Substitutions in a minibinder against a Chloroflexota response regulator

The target was a response regulator from Chloroflexota, possibly a single domain of the protein.

Target sequence: MTSGGRATILLVEDECALRVLAAKVLSDHGYTVLTASNGAEALQIADAPSVPEIDLLLTDVIMPIMGGKEVADRLTANRPSLKVLFTSGYAYDAIAS

Starting binder sequence: MSREAREVLRLFVRSLGILFRVKMALAGPEPRTREERRRIFEDVLARFLRKLGDRFYDLFRGHLGPDALAEFIKEFIREAFEEFEEEEEEEE

Here is the predicted structure of the unmutated complex.
């Protein structure tokens, strides 16, 4: 339950309500969560000198301006231990129907 | 089900799925069997639903009955398990 204090997650999600809720759920489970509303902000946060090493990138695939694949490509280029999860594709269509 | 209720439920379902995948990805390097993954998923879901059960009902009061909400959550669980099962079978 309390094993998450060692992991830092960068969550990139352009939908404010989902970003806030997901960040809260993750932080309640002990993770350190950094949030970005778009790919450019995500890159700025990841490169900031005061930010701890990011263990996991959580990003939506389809986002305005810069999609999640491009963010992942840029951040993994010099971060060999960075894990990537894409957050789209769950019950996405089931809710929309 | 109203548009507002559908949107709120979508947010909870996606957040739960995110938590589960994060726990699986960050659980460490040890291998996990299908049984262990299922148990982790069930534990995450049970804890989530217990803490949010009354909240789900309060949020959807006037929009959904408890039966409709329960069926939506069951569908989410079925989709999540099918996704895991299909990925493993295709890899083999």
């Amino acid at each position: 339950m309390t094993s998450g204090g060692r992991a830092t997650i960068l969550l990139v999600e352009d939908e404010c309500a989902l970003r806030v809720l997901a960040a809260k759920v993750l932080s309640d489970h002990g993770y350190t969560v950094l949030t970005a509303s778009n790919g450019a902000e995500a890159l700025q946060i990841a490169d900031a000198p005061s930010v701890p090493e990011i263990d996991l990138l959580l990003t939506d695939v389809i986002m305005p301006i810069m999609g999640g694949k491009e963010v992942a490509d840029r951040l993994t280029a010099n971060r060999p231990s960075l894990k990537v999860l894409f957050t789209s594709g769950y019950a996405y269509d089931a809710i929309a129907s | 089900m109203s548009r507002e209720a559908r949107e709120v439920l979508r947010l909870f379902v996606r957040s739960l799925g995110i938590l589960f995948r994060v726990k699986m990805a960050l659980a460490g390097p040890e291998p996990r069997t299908r049984e262990e993954r299922r148990r982790i998923f069930e534990d995450v879901l049970a804890r989530f639903l217990r803490k949010l059960g009354d909240r789900f009902y309060d949020l959807f009061r006037g929009h959904l009955g408890p039966d409709a909400l329960a069926e939506f959550i069951k569908e989410f669980i079925r989709e999540a398990f099918e996704e895991f099962e299909e990925e493993e079978e295709e890899e083999e």

All structures and binding effects described here were predicted by computation, and none were measured.

The first mutant was I18V/A25D/L26M, all in the binder's first helix. I18 had rested against target T87, the A25 backbone had hydrogen-bonded to target K83, and binder L26 had met target Y31 and L56. Predicted binding was greatly reduced, and the complex could not be modelled reliably. A charged aspartate may suit this largely nonpolar surface poorly, though the substitutions were not separated.

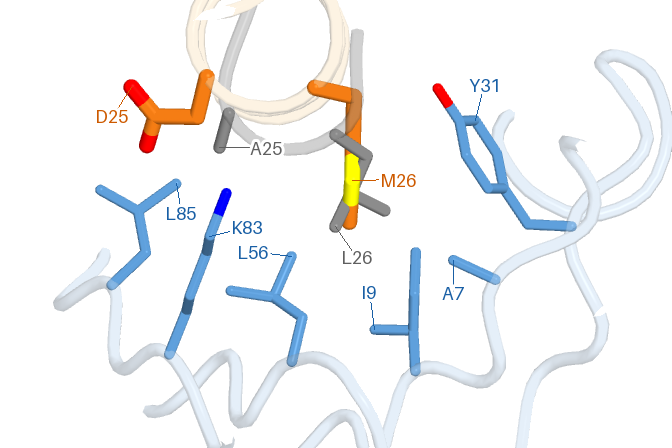
L26M and A25D near target Y31, L56 and K83, with old side chains gray, new ones orange and target residues blue. Each close-up shows one of several predicted models, with close polar atoms joined by dashes; some don't hold up in repeat predictions, and the text doesn't count them.

L52Y changed a second-helix leucine that had no steady contact with the target. Predicted binding improved, making this the best design so far. The tyrosine lay against target V25 and hydrogen-bonded to D28, while the binder shifted and its F72 left target I95. Tyrosine probably suited the spot because its ring could cover a nonpolar side chain while its hydroxyl reached a carboxylate.

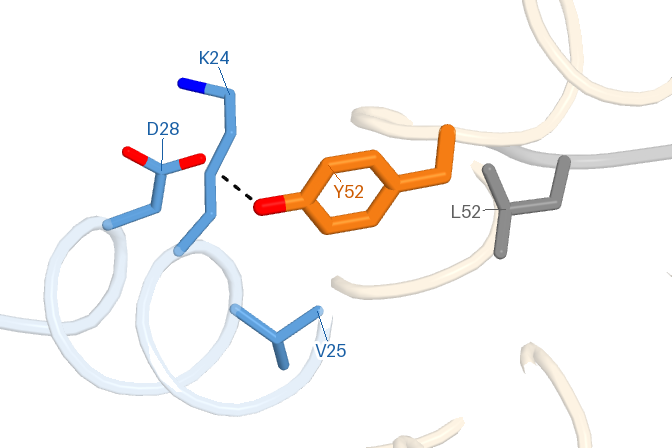
L52Y with target K24, V25 and D28.

On the L52Y background, L11R/R14W/L26V altered the first helix. Binder L11 had touched target A17 and L18, R14 had touched target L18, and L26 had touched target Y31 and L56. The result was reduced predicted binding. In a shifted pose, W14 spread over target L18, L21 and A22, and V26 added target A7. R11 formed a salt bridge with target E15, but binder R10 lost its own, so the mutant may have given up leucine's nonpolar contacts merely to relocate a charge pair.

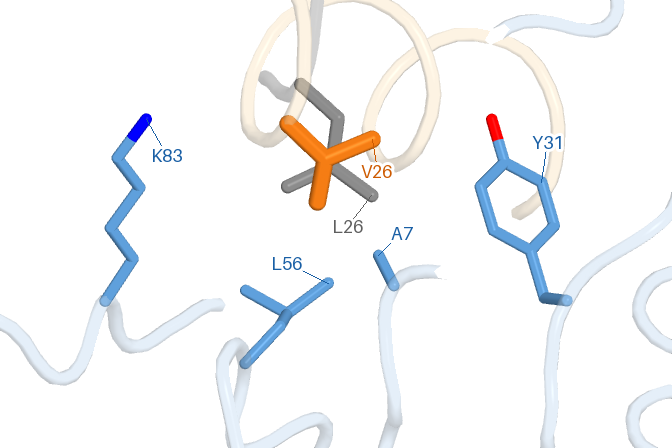
L26V with target A7, Y31, L56 and K83.

S15L enlarged a first-helix serine that sat against target L21. Predicted binding was reduced. The leucine reached target L18 and A22 as well as L21, and binder R10 and V13 picked up target A96 and Y92. These gains did not explain the result, but a small side chain may let the two helices sit together more comfortably.

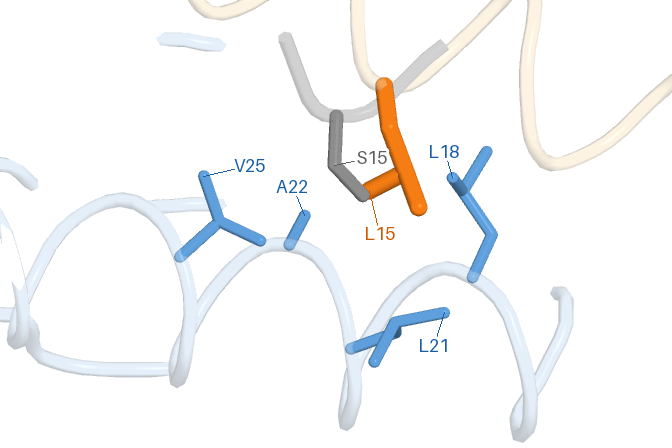
S15L with target L18, L21, A22 and V25.

In I18V/K23L/E83F, the original I18 had contacted target L58 and T87, K23 had grazed target H29 and Y31, and third-helix E83 had grazed target Y92. This combination reduced predicted binding and left the binder's placement uncertain. Both mutants carrying I18V had now lost ground, hinting that valine was too short, although it was never tested alone.

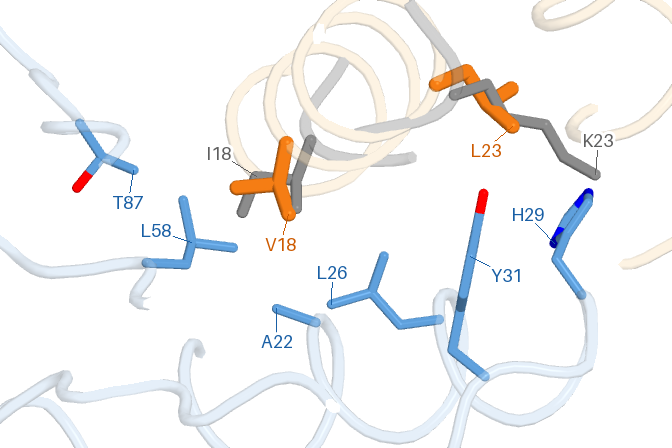
I18V and K23L with target L26, H29, Y31, L58 and T87.

E83Y replaced the same glutamate, at the fringe of target Y92, on its own. Predicted binding was essentially unchanged, and the substitution was not kept. The pose shifted, with the tyrosine meeting target A91 and binder F76 meeting target I95. These peripheral contacts apparently added little.

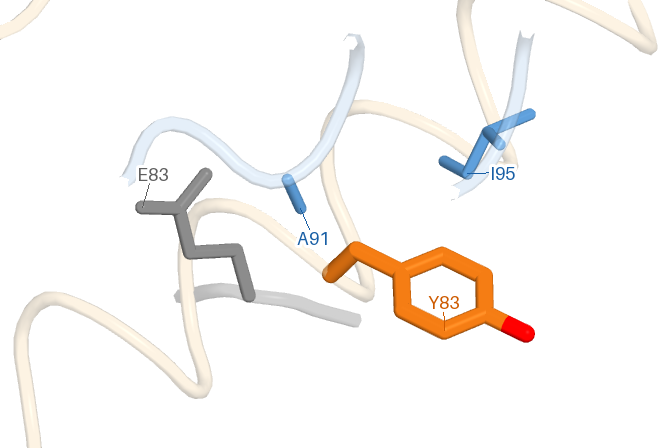
E83Y near target A91 and I95, with the old binder laid onto the new pose.

I18L/L26M/R55F changed the residues lying against target L58 and T87 (I18) and target Y31 and L56 (L26), plus a second-helix arginine that brushed target K24. There was no real change in predicted binding. Leucine kept the partners of position 18, methionine held target L56 but lost Y31, and F55 found no lasting partner. Nonpolar replacements of similar size seemed tolerable at 18 and 26, which pointed toward I18V or A25D in the first mutant.

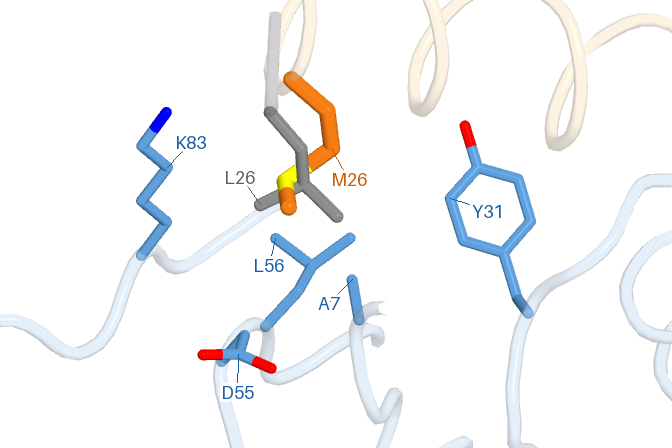
L26M with target A7, Y31 and L56.

A70P/E82A/E83Y lay in the third helix, where A70 and E82 had no steady target contact and E83 only skimmed target Y92. Predicted binding improved greatly, and these substitutions joined L52Y in the best design so far. None of the new residues touched the target consistently, although binder I18 gained target L26. The contacts did not account for so large an effect. Since E83Y alone had been neutral, A70P, E82A or the combination presumably mattered, perhaps by steadying the fold or thinning out negative charge.

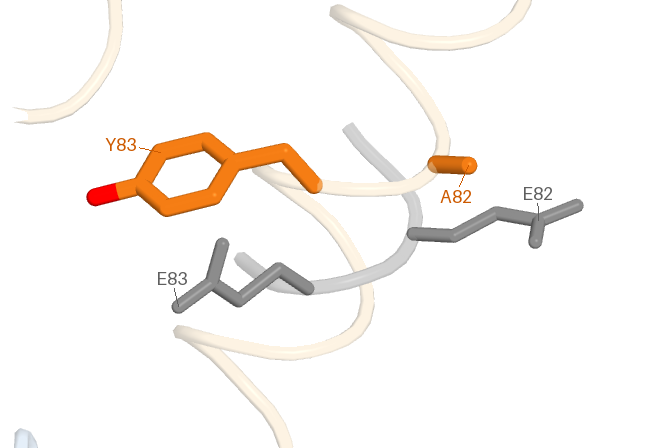
E83Y and E82A, with the old binder laid onto the new pose and no target residue close enough to draw.

R21M/L26F/E79D was made on this new background. Binder R21 had lain along target L85 and hydrogen-bonded to the F86 backbone, L26 had met target Y31 and L56, and E79 had no regular partner. A large reduction in predicted binding followed. M21 kept L85 but lost the hydrogen bond, and D79 stayed out of contact. F26 extended to target A7, I9, D55 and K83, while binder A25 lost its bond to K83 and F12 left target L21. The missing hydrogen bonds or crowding by the ring could have been responsible.

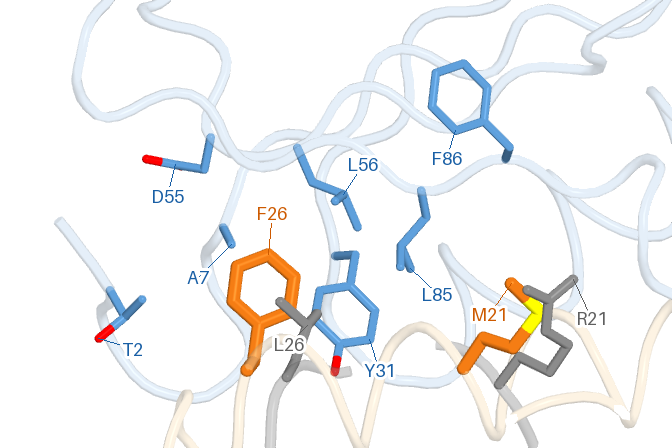
L26F and R21M with target Y31, L56, L85 and F86.

R21M/K23E/E79D paired the same changes at 21 and 79 with replacement of a lysine that grazed target Y31. Predicted binding was again greatly reduced. E23 made a salt bridge with target R6 and a hydrogen bond to Y31, and M21 touched target L85 and T87, but binder L26 lost target L56. The common loss of arginine's bond to the F86 backbone was a likely cause, since methionine's side chain cannot donate one, though E79D was also shared.

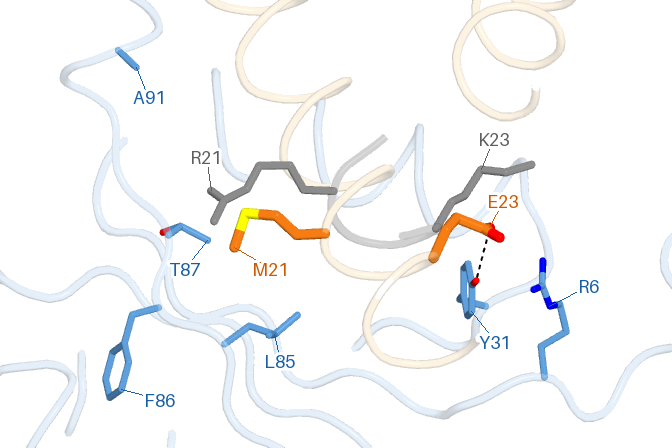
R21M and K23E with target R6, Y31, L85 and F86.

L19R/A25W/R55S replaced L19, which had covered target V25 and H29; A25, which had bonded through its backbone to target K83 and touched L85; and R55, which had sat near the like charge of target K24. Predicted binding fell sharply, with no dependable pose. A charge on the nonpolar patch at 19, or a bulky ring in alanine's close quarters, may have outweighed any relief of repulsion.

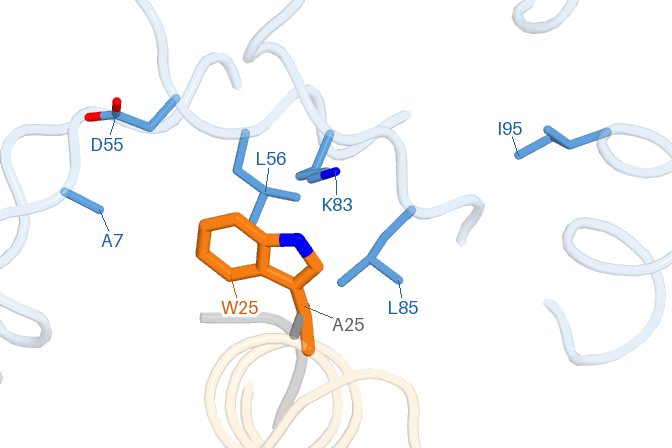
A25W with target L56, K83 and L85.

In F12L/L19I/Y52Q, the old F12 had leaned on target L21, L19 on target V25 and H29, and Y52 on target V25, with its hydrogen bond to D28. Predicted binding was much reduced. Isoleucine kept the partners of position 19 and added target L26, but L12 and Q52 only brushed L21 and V25, and the D28 bond disappeared. Given the earlier gain from L52Y, losing the tyrosine probably contributed.

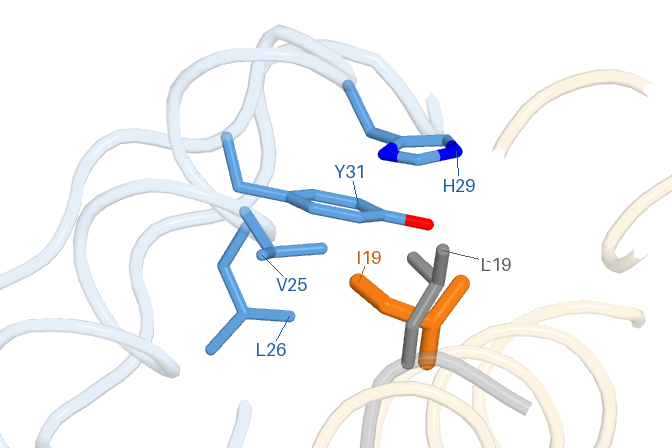
L19I with target V25, L26, H29 and Y31.

F12L/E87K/E90A combined the same change opposite target L21 with replacement of two third-helix glutamates that skimmed target A91. This left predicted binding about the same. L12 again made only slight contact, K87 had no steady partner, and A90 touched target Y90. The F12 ring thus looked dispensable, suggesting that L19I or Y52Q had caused the preceding loss.

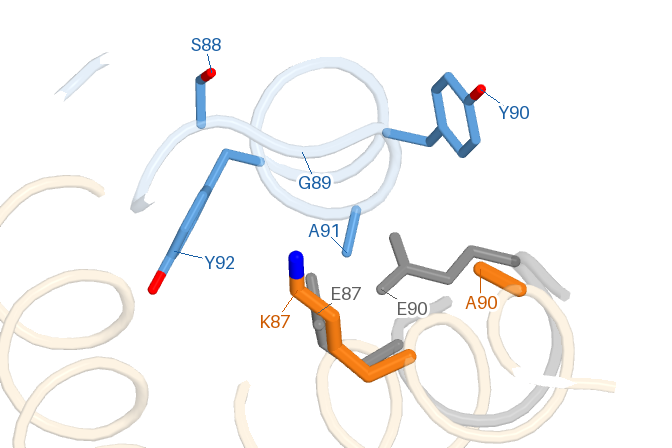
E90A and E87K near target Y90, A91 and Y92.

L19N put an amide in place of the leucine over target V25 and H29. By itself it greatly reduced predicted binding. Asparagine still touched both residues, so the likely problem was chemical: a polar group shielded from water here would pay for that burial without gaining leucine's hydrophobic contact.

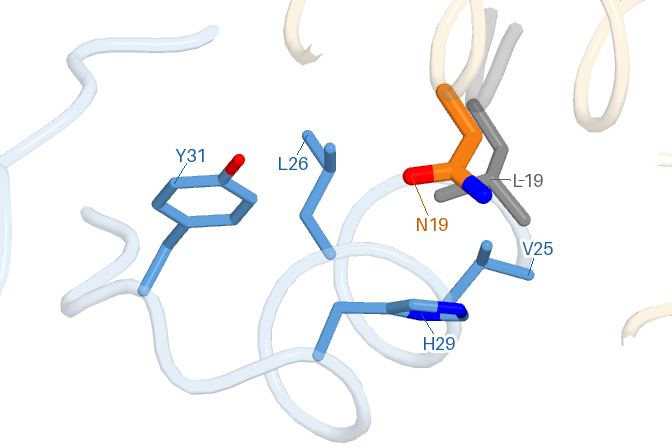
L19N with target V25, L26, H29 and Y31.

F12A/E90A/E91A removed the ring against target L21, a glutamate brushing target A91, and a loop glutamate with no steady contact. Predicted binding was effectively unchanged. A12 scarcely reached L21 and the other alanines made no lasting contact, while binder R10 and Y83 gained target A96 and Y92. Position 12 again appeared to contribute little.

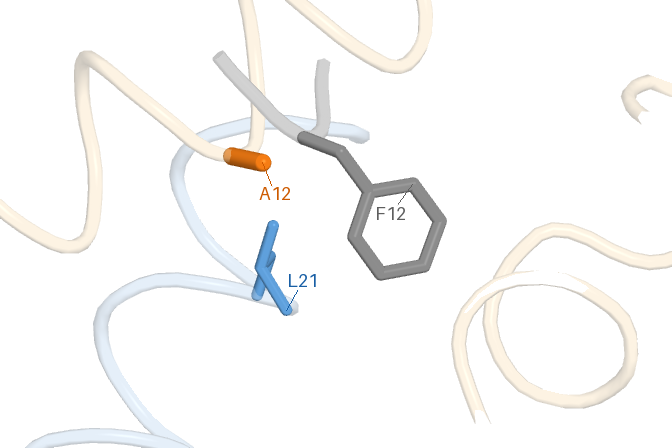
F12A with target L21.

F12Q/L19N/R21K changed the first-helix residues facing target L21 (F12), V25 and H29 (L19), and L85 and the F86 backbone (R21). Predicted binding dropped steeply, and no reliable binding position emerged. L19N alone had been enough for a large loss, so this mutant could not show whether lysine can stand in for arginine.

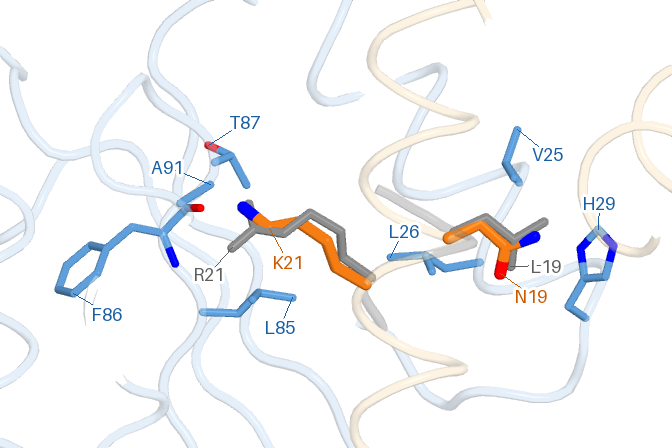
L19N and R21K with target V25, H29, L85 and F86, the mutant being laid onto the earlier design's pose.

R10N/S15Y/R21M replaced the arginine salt-bridged to target E15, the serine against target L21, and the arginine bonded to the target F86 backbone. The reduction in predicted binding was large, and the model could not settle on a complex. Losing the arginines' polar bonds and forcing a ring into serine's place were all plausible causes.

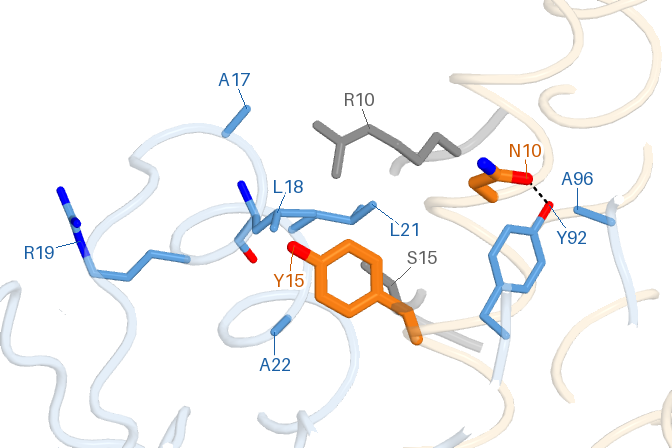
S15Y and R10N with target L18, L21, A22 and Y92.

R10P changed only the binder's salt-bridge partner for target E15. Predicted binding was strongly reduced. Proline touched target Y92 and binder F76 gained target I95, but the bridge was gone. Proline also disrupts helical hydrogen bonding, so distortion of the first helix may have added to the cost of the lost charge.

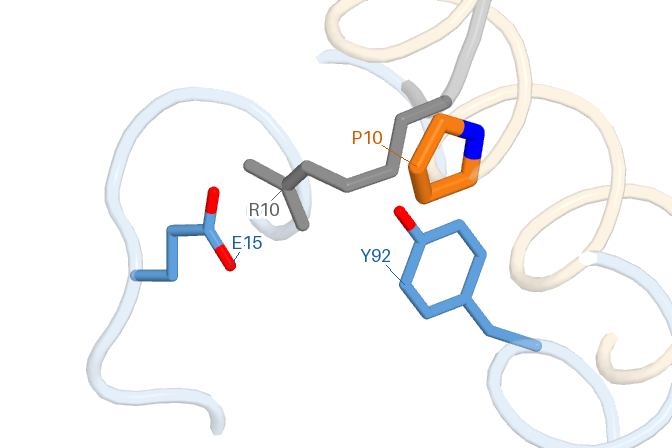
R10P with target E15 and Y92.

E90M replaced a third-helix glutamate that just reached target A91. Predicted binding stayed much as it was. Methionine made no steady contact, consistent with a position outside the main interface.

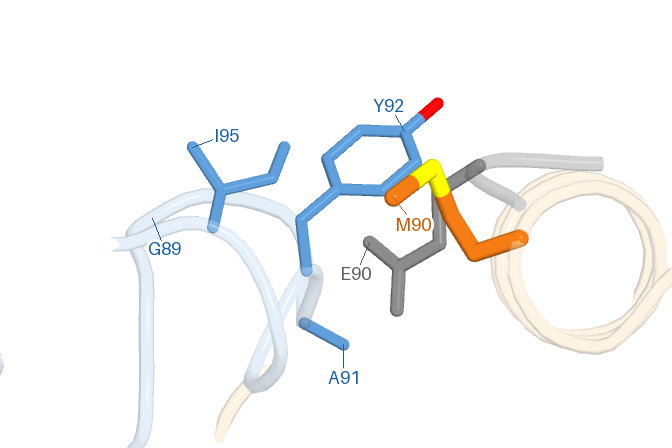
E90M near target G89, A91, Y92 and I95.

The best design overall was L52Y/A70P/E82A/E83Y, with a confidently modelled interface and much better predicted binding than the starting design.

Final binder sequence: MSREAREVLRLFVRSLGILFRVKMALAGPEPRTREERRRIFEDVLARFLRKYGDRFYDLFRGHLGPDALPEFIKEFIREAFAYFEEEEEEEE

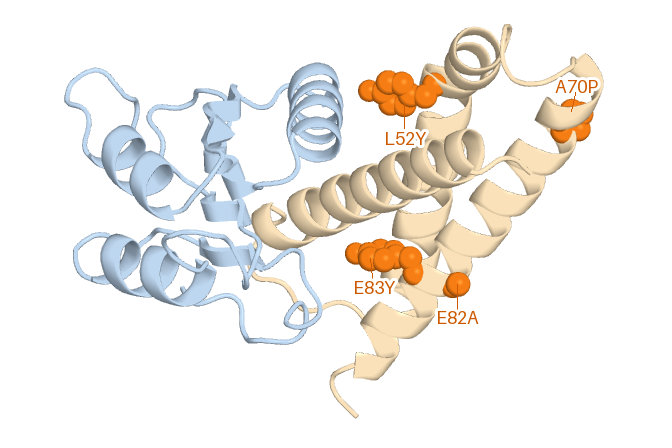
The final complex, with the target pale blue, the binder pale orange and side chains that differ from the start as orange spheres.

Against this target, the predictions favored a first helix presenting nonpolar side chains at binder positions 11, 18, 19, 22 and 26. Leucine at 19, over target V25 and H29, had the clearest support. Position 18 accepted isoleucine or leucine and 26 leucine or methionine, while V22, seated among target I9, L26, Y31, L56 and L58, was never varied. Arginines were favored at 10, for target E15, and at 21, for the F86 backbone, although 21 was only changed in combinations. On the second helix, the predictions preferred tyrosine at 52, spanning target V25 and D28. The third-helix set of P70, A82 and Y83 helped without steady contact, and positions 12, 87, 90 and 91 appeared tolerant.

The predictions argued against a polar residue at 19, proline at 10, bulk at 15 and, less certainly, valine at 18 or a large or charged residue at 25. Extra contacts often failed to improve predicted binding, and the favored designs kept small residues where space seemed tight and preserved the polar bonds around the nonpolar core.